# Editing a nanobody against a DUF5753 domain-containing protein

The surface covered by the binder is largely helical and combines nonpolar side chains with scattered charges. It belongs to a DUF5753 domain-containing protein from Streptosporangiaceae, and the binder is a 118-residue nanobody. All complexes described here are modeled, and the binding outcomes drawn from them are predictions, not measurements.

Target sequence: MAVLHPRRVAWEGARIFVVAAKSDAYPWLSENVGHYLGIMYQLQLSETRLRLQAETGAAAAETAYEEVGAWRARLDDLLDTHPGTASILTQLITETTARLP

Starting nanobody: QVQLQESGGGLVQAGGSLRLSCAASGYTSDIFLMGWYRQAPGKEREFVAAILTGYLTFYADSVKGRFTISRDNAKNTVYLQMNSLKPEDTAVYYCAALTVGDERKRYWGQGTQVTVSS

Predicted structure:
């Protein structure tokens, strides 16, 4: 796996969390986010899923874009305050990607 | 930065099909979402379809079931397969790309005309 800059890890994490929130990978991702990153992030991921499920069409596309921005900010902050989580987050990205179609 | 080039527009009879392409170039690694909007004469630009990285797709109700958006990530190209075309689909179709990199930006192509005759 390629080594990513912390900002790039936050970008990829945000993309994958939003994409996976509506996918069959969600239960696995939700459990592991809660275990490795904490309950607050797990709850925020569940909110992302609910928002995406509540909308269709243009509204859902805009919500997905908003949620990616919010997750990038959360993950940037996480990596700024706890840089050691970069390896854990990279692993979550890799494992989640493998579970997407 | 990001440049978008649409192709595949043209004149087609009602009930026919067209396939639009949009190729992205420049700093494309940051593109999160690509999609299509359209604007008919005298109307506001409206959403048609969008695709996130890979497989999450969104469609306007008016095109659902008739149009299919897809993406070739290796080529940074998005396609819009338009089937069962109606005169109401006549519009200029614009490709859009949204980035999530260092700045969140929306980029537009120049547009490609689709005309559906009855």
């Amino acid at each position: 796996m390629a080594v990513l800059h912390p900002r790039r890890v936050a970008w990829e994490g945000a993309r994958i969390f939003v994409v996976a929130a509506k996918s069959d990978a969600y239960p696995w991702l939700s459990e592991n986010v809660g275990h490795y990153l904490g309950i607050m992030y797990q709850l925020q991921l569940s909110e992302t899923r609910l928002r995406l499920q509540a909308e269709t069409g243009a509204a859902a596309a805009e919500t997905a874009y908003e949620e990616v921005g919010a997750w990038r900010a959360r993950l940037d902050d996480l990596l700024d305050t706890h840089p050691g989580t970069a390896s854990i987050l990279t692993q979550l990205i890799t494992e989640t990607t493998a579970r997407l179609p | 930065q990001v440049q978008l080039q649409e192709s595949g527009g043209g004149l087609v009879q009602a009930g026919g099909s067209l396939r639009l392409s949009c190729a992205a170039s420049g700093y494309t690694s940051d593109i999160f979402l690509m999609g299509w909007y359209r604007q008919a004469p005298g109307k506001e630009r409206e959403f048609v379809a969008a695709i996130l990285t890979g497989y999450l797709t969104f469609y306007a109700d008016s095109v659902k079931g008739r149009f299919t958006i897809s993406r070739d990530n290796a080529k940074n190209t998005v396609y819009l397969q338009m089937n069962s075309l109606k005169p109401e689909d006549t519009a200029v179709y614009y490709c859009a790309a949204l980035t999530v990199g260092d700045e969140r930006k929306r980029y537009w192509g120049q547009g490609t005309q689709v005309t559906v005759s009855s």

Numbering runs sequentially along each chain, without an antibody scheme, and all edits are to the binder. At the start, its CDR1 loop reaches from target Arg8 to Val68, CDR2 meets target Val19, Ala60 and Ala61, and CDR3 lies along target Glu62, Tyr65 and Arg72. The starting design is the first running best, and each mutant is built on and compared with the running best of the moment.

## 1. Leu33 to Met

Changing Leu33 to Met in CDR1 improves predicted binding. Leucine only grazes target Ala61, whereas methionine rests against both Ala61 and Tyr65, probably because its longer, unbranched chain reaches further across this nonpolar patch. Binder Leu56 also gains contact with target Lys22. This mutant becomes the running best.

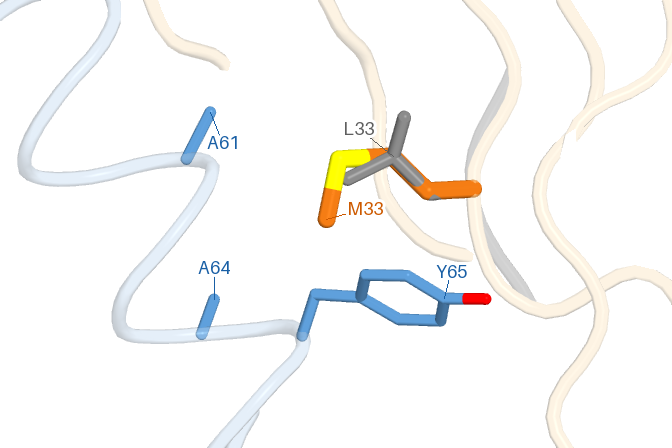
Leu33 to Met near target Ala61, Ala64 and Tyr65, with the old side chain gray, the new one orange and target residues blue. Here and below, any dashes link polar atoms that lie close in one sampled model; the text counts only contacts that most of the models share.

## 2. Leu98 to Val and Gly101 to Leu

Two CDR3 edits, Leu98 to Val and Gly101 to Leu, are together computed to be unfavorable. Valine keeps the contact with target Tyr65, but Leu101 loses glycine's backbone hydrogen bond to target Arg72, and binder Thr99 loses its own to Tyr65. The loop may need glycine's conformational freedom, although the edits cannot be judged separately.

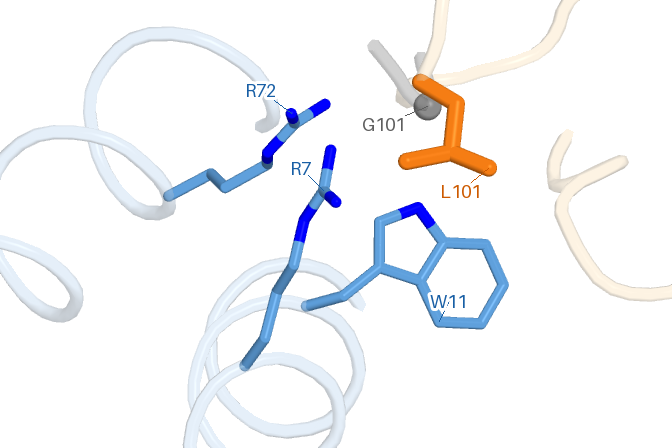
Gly101 to Leu, with target Arg7, Trp11 and Arg72.

## 3. Thr99 to Ser and Arg104 to Pro

Predicted binding is reduced when Thr99 becomes Ser and Arg104 becomes Pro in CDR3. Serine preserves the backbone hydrogen bond to target Tyr65. Arginine lies against that tyrosine, while the shorter proline hardly reaches it, a plausible but unisolated cause of the decline.

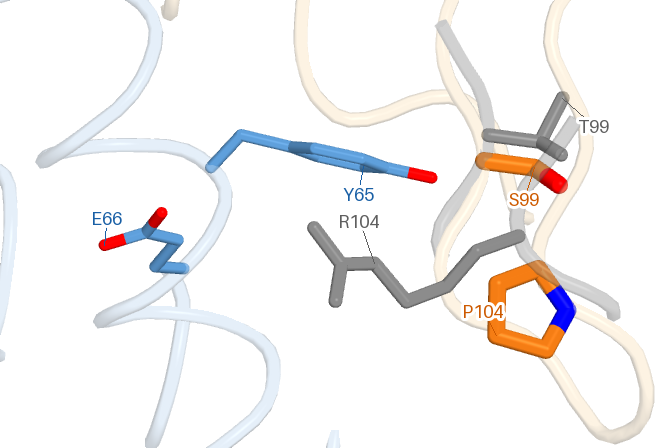
Thr99 to Ser and Arg104 to Pro, with target Tyr65 and Glu66.

## 4. Thr53 to Trp and Val100 to Tyr

Combining Thr53 to Trp in CDR2 with Val100 to Tyr in CDR3 greatly reduces predicted binding. Both rings broaden their contacts, Trp53 adding target Val19 and Tyr100 adding target Trp11 and Gly69. Elsewhere, however, binder Asp102 loses a salt bridge to target Arg72, and binder Tyr55 leaves target Leu100. The added bulk may unsettle neighboring parts of the loops.

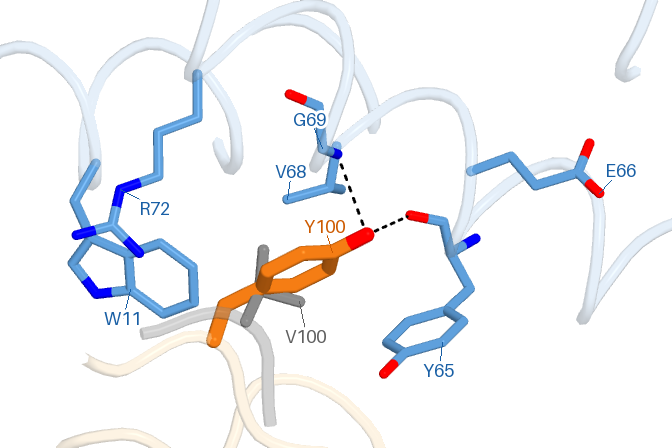
Val100 to Tyr, with target Trp11, Tyr65, Glu66, Val68, Gly69 and Arg72.

## 5. Leu52 to Tyr

Leu52 to Tyr, in CDR2, is computed to be strongly unfavorable. The side chain trades target Val19 for Ala61 and Ala64 and hydrogen-bonds to the Ala61 backbone. Binder Met33 meanwhile loses target Ala61 and Tyr65, suggesting that the ring intrudes on space the methionine uses.

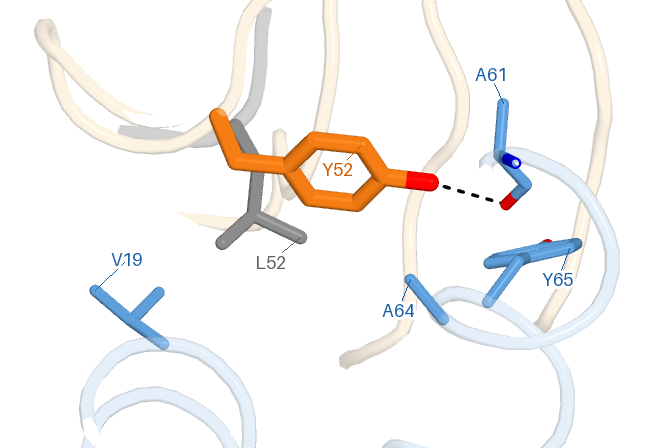
Leu52 to Tyr, with target Val19, Ala61, Ala64 and Tyr65.

## 6. Leu52 to Ser and Leu98 to Ile

With Leu52 changed to Ser and Leu98 to Ile, predicted binding is sharply reduced. Isoleucine still meets target Tyr65, but the small, polar serine scarcely reaches target Val19, and binder Met33, Thr53 and Tyr55 all shed contacts. Leucine at 52 may brace these neighbors, though the second edit could contribute.

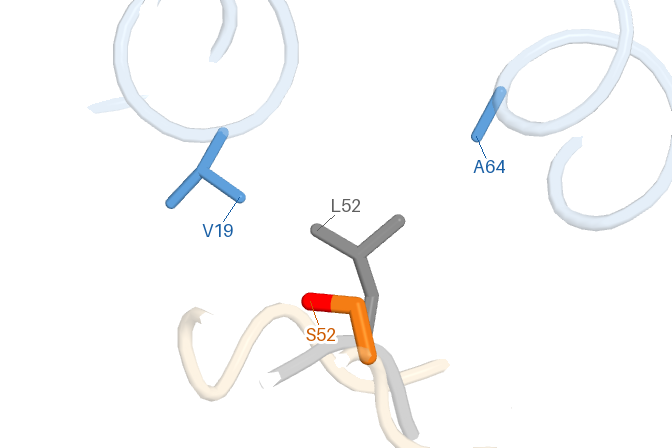
Leu52 to Ser, with target Val19 and Ala64.

## 7. Ile31 to Leu

The CDR1 edit Ile31 to Leu is computed to be highly unfavorable. Isoleucine only brushes target Trp11 and leucine makes no lasting contact, so direct interactions do not explain the result. Adjacent binder Phe32 loses target Arg15 and Ala64, hinting that isoleucine's branching helps shape the loop.

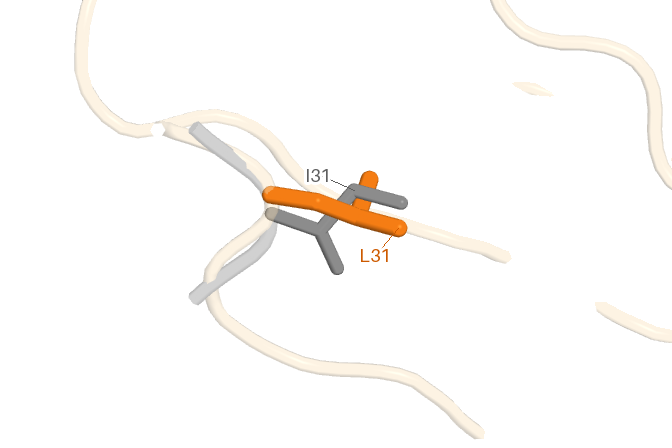
Ile31 to Leu, with no target residue near enough to be drawn.

## 8. Thr53 to Asp and Thr99 to Ser

Predicted binding improves with the pairing of Thr53 to Asp and Thr99 to Ser. Aspartate keeps threonine's contact with target Arg15 and adds a salt bridge, while serine retains the backbone hydrogen bond to target Tyr65. Binder Phe32 and Val100 also gain target Trp11. The new charge pair is an attractive explanation, but neither edit is tested alone. Both enter the running best.

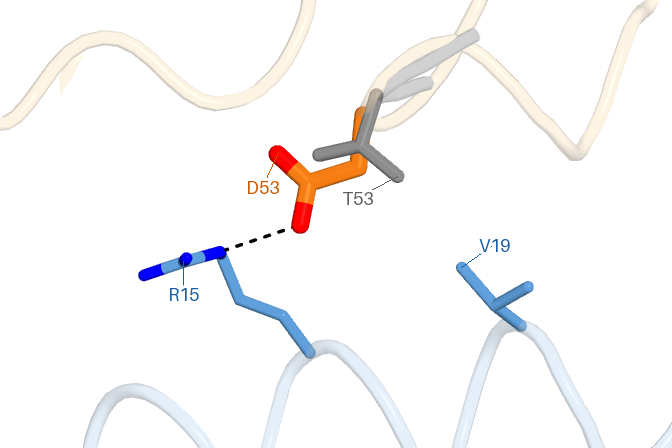
Thr53 to Asp, with target Arg15 and Val19.

## 9. Asp30 to Pro and Leu56 to Gly

Asp30 to Pro in CDR1, together with Leu56 to Gly in CDR2, greatly reduces predicted binding, and the binder can no longer be placed reliably. Beforehand, Asp30 skims target Trp11 and Leu56 leans on target Lys22. Proline could distort one loop and glycine loosen the other, but there are no dependable new contacts to interpret.

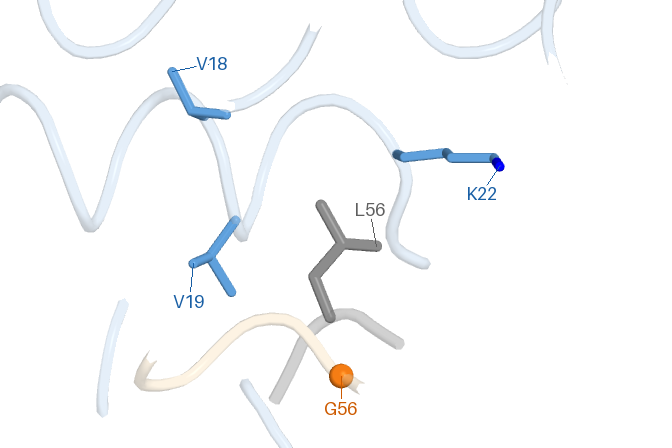
Leu56 to Gly, with target Val18, Val19 and Lys22.

## 10. Leu52 to Tyr

On the present running best, Leu52 to Tyr reduces predicted binding. Leucine here sits loosely among target Arg15, Val18, Val19, Ala64 and Val68. Tyrosine presses against Ala64 and Tyr65 and hydrogen-bonds to the backbone of Ala61 and Tyr65. Added contacts again bring no benefit, perhaps because a medium-sized aliphatic group fits this space better.

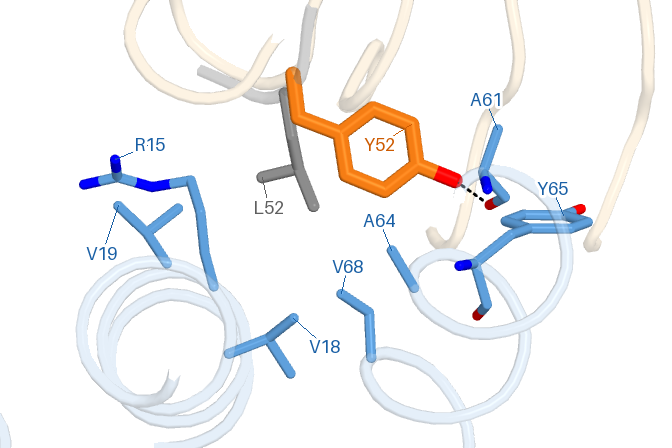
Leu52 to Tyr, with target Arg15, Val18, Val19, Ala61, Ala64, Tyr65 and Val68.

## 11. Arg104 to Pro

Made alone, Arg104 to Pro is computed to be unfavorable. Arginine here forms a salt bridge with target Glu62 and lies along target Tyr65. Proline has no charge and makes only glancing contact with the ring, so it apparently offers nothing in exchange in this setting.

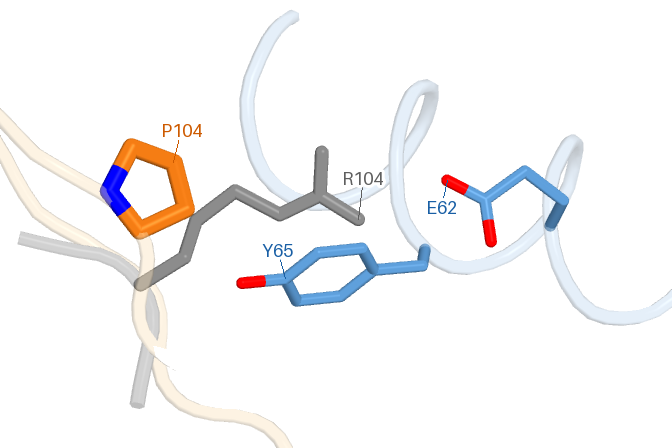
Arg104 to Pro, with target Glu62 and Tyr65.

## 12. Met33 to Tyr and Leu52 to Trp

Replacing Met33 with Tyr and Leu52 with Trp leaves predicted binding far lower and the binder's position uncertain. Both original side chains lie lightly against the target near Ala64. Two rigid rings probably overfill this shared space, although the share of each is unknown.

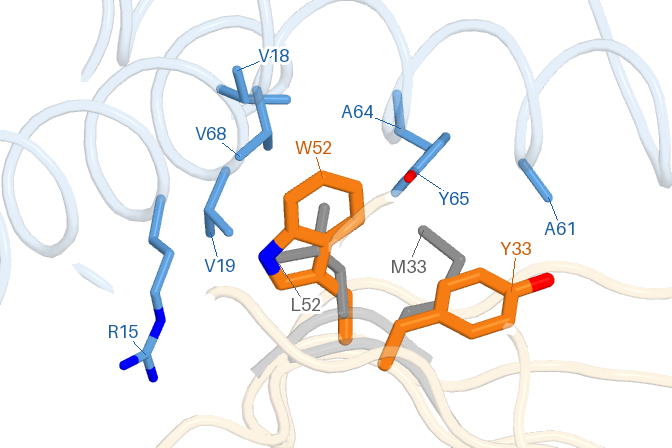
Met33 to Tyr and Leu52 to Trp, with target Arg15, Val18, Val19, Ala61, Ala64, Tyr65 and Val68.

## 13. Val100 to Leu

Val100 to Leu in CDR3 is computed to be favorable. Valine touches target Trp11 and Arg72, whereas leucine nestles among Trp11, Tyr65 and Val68 and keeps the backbone hydrogen bond to Arg72. One more carbon seems to fill this hydrophobic site without the bulk of a ring. The edit is carried forward.

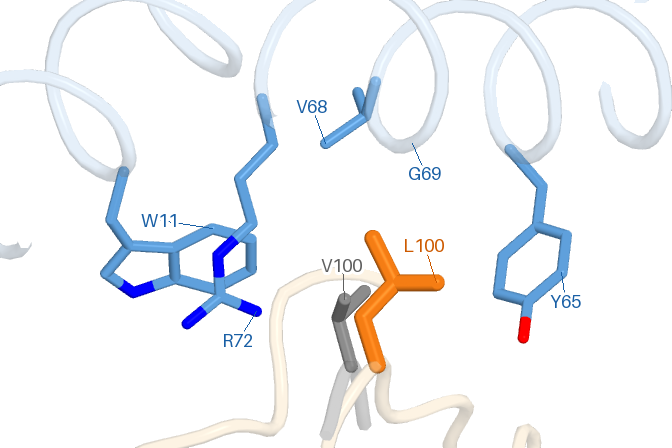
Val100 to Leu, with target Trp11, Tyr65, Val68, Gly69 and Arg72.

## 14. Tyr55 to Phe and Phe58 to Leu

Predicted binding is heavily reduced by the CDR2 pair Tyr55 to Phe and Phe58 to Leu, and no trustworthy binding arrangement emerges. In the running best, Tyr55 meets target Val19 and Leu100, while Phe58 covers target Ala60, Ala61 and Ala64. Such a flat alanine patch may prefer a ring, but the missing tyrosine hydroxyl could also matter.

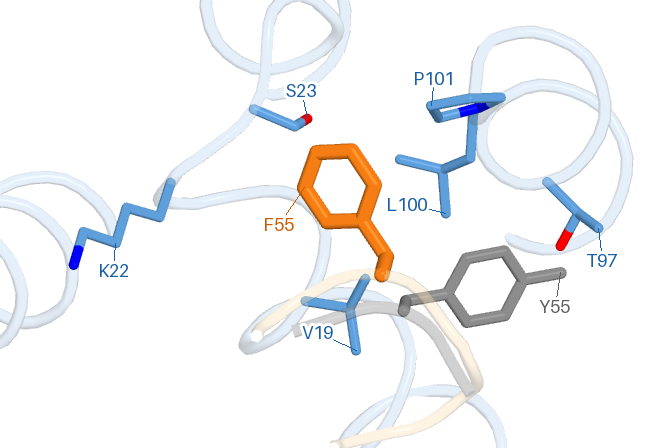
Tyr55 to Phe, with target Val19, Lys22, Ser23, Thr97, Leu100 and Pro101.

## 15. Phe32 to Val and Arg104 to Pro

Phe32 to Val in CDR1, combined with Arg104 to Pro, improves predicted binding. Valine retains phenylalanine's contacts with target Trp11, Arg15, Tyr65 and Val68, and proline now rests against Tyr65, as arginine does. Binder Met33 regains Tyr65, Leu52 shifts from target Val19 to Ala64, and binder Leu100 reaches target Gly69.

The smaller valine may let the loops settle closer. Proline's earlier results point toward this reading, but those backgrounds lack binder Leu100, so the credit stays with the pair. Both edits join the running best.

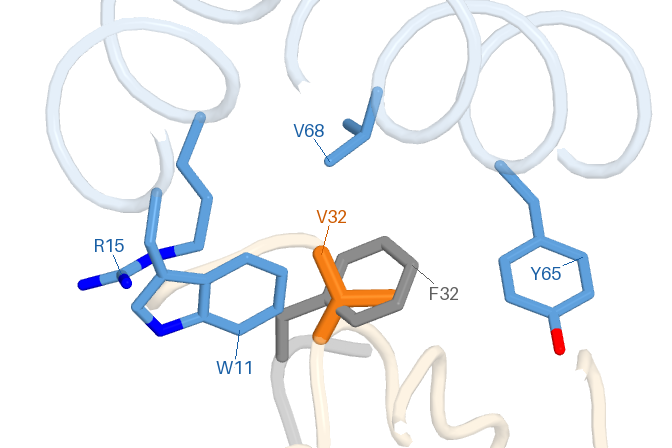
Phe32 to Val, with target Trp11, Arg15, Tyr65 and Val68.

## 16. Leu98 to Met and Pro104 to Lys

Leu98 to Met with Pro104 to Lys leaves predicted binding essentially unchanged. Both positions stay against target Tyr65, and lysine adds a salt bridge to target Glu62. That charge pair brings no evident net gain, and the running best stands.

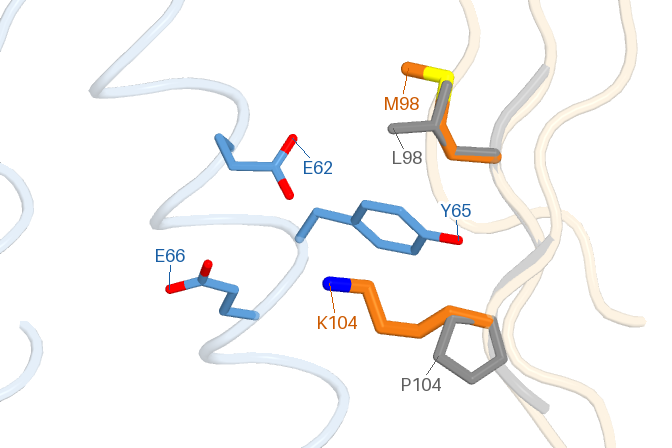
Leu98 to Met and Pro104 to Lys, with target Glu62, Tyr65 and Glu66.

## What the target wants from a binder

The best design overall is mutant 15, carrying Val32, Met33, Asp53, Ser99, Leu100 and Pro104. Its predicted binding is greatly improved over the start, and its interface is modeled with confidence.

Final nanobody: QVQLQESGGGLVQAGGSLRLSCAASGYTSDIVMMGWYRQAPGKEREFVAAILDGYLTFYADSVKGRFTISRDNAKNTVYLQMNSLKPEDTAVYYCAALSLGDEPKRYWGQGTQVTVSS

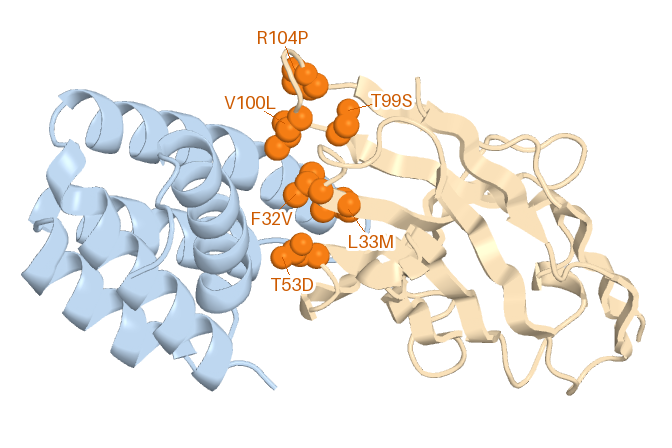
The final complex, with the target pale blue, the binder pale orange and side chains that differ from the start as orange spheres.

The predictions favor compact or flexible nonpolar side chains around target Tyr65, supplied by binder Val32, Met33, Leu98 and Leu100. Position 104 accepts arginine, lysine or proline in designs where it reaches that ring. In CDR3, the backbone of Ser99 and Lys105 hydrogen-bonds to target Tyr65, and that of Leu100 and Gly101 to target Arg72.

Around this core, the favored design places binder Asp53 against target Arg15 and binder Arg106 against target Glu62. Framework Phe47 and CDR2 Phe58 cover the target's alanine-rich patch, while binder Tyr55 and Leu56 cover target Val19.

The predictions argue for keeping binder Ile31 and Leu52, even though their direct contacts are modest. They also warn against the paired edits that bring large rings to positions 33, 52, 53 and 100, or that remove Gly101, Leu56 or the Tyr55 and Phe58 pair. On this surface, an added contact seems to help only when the neighboring residues can still fit.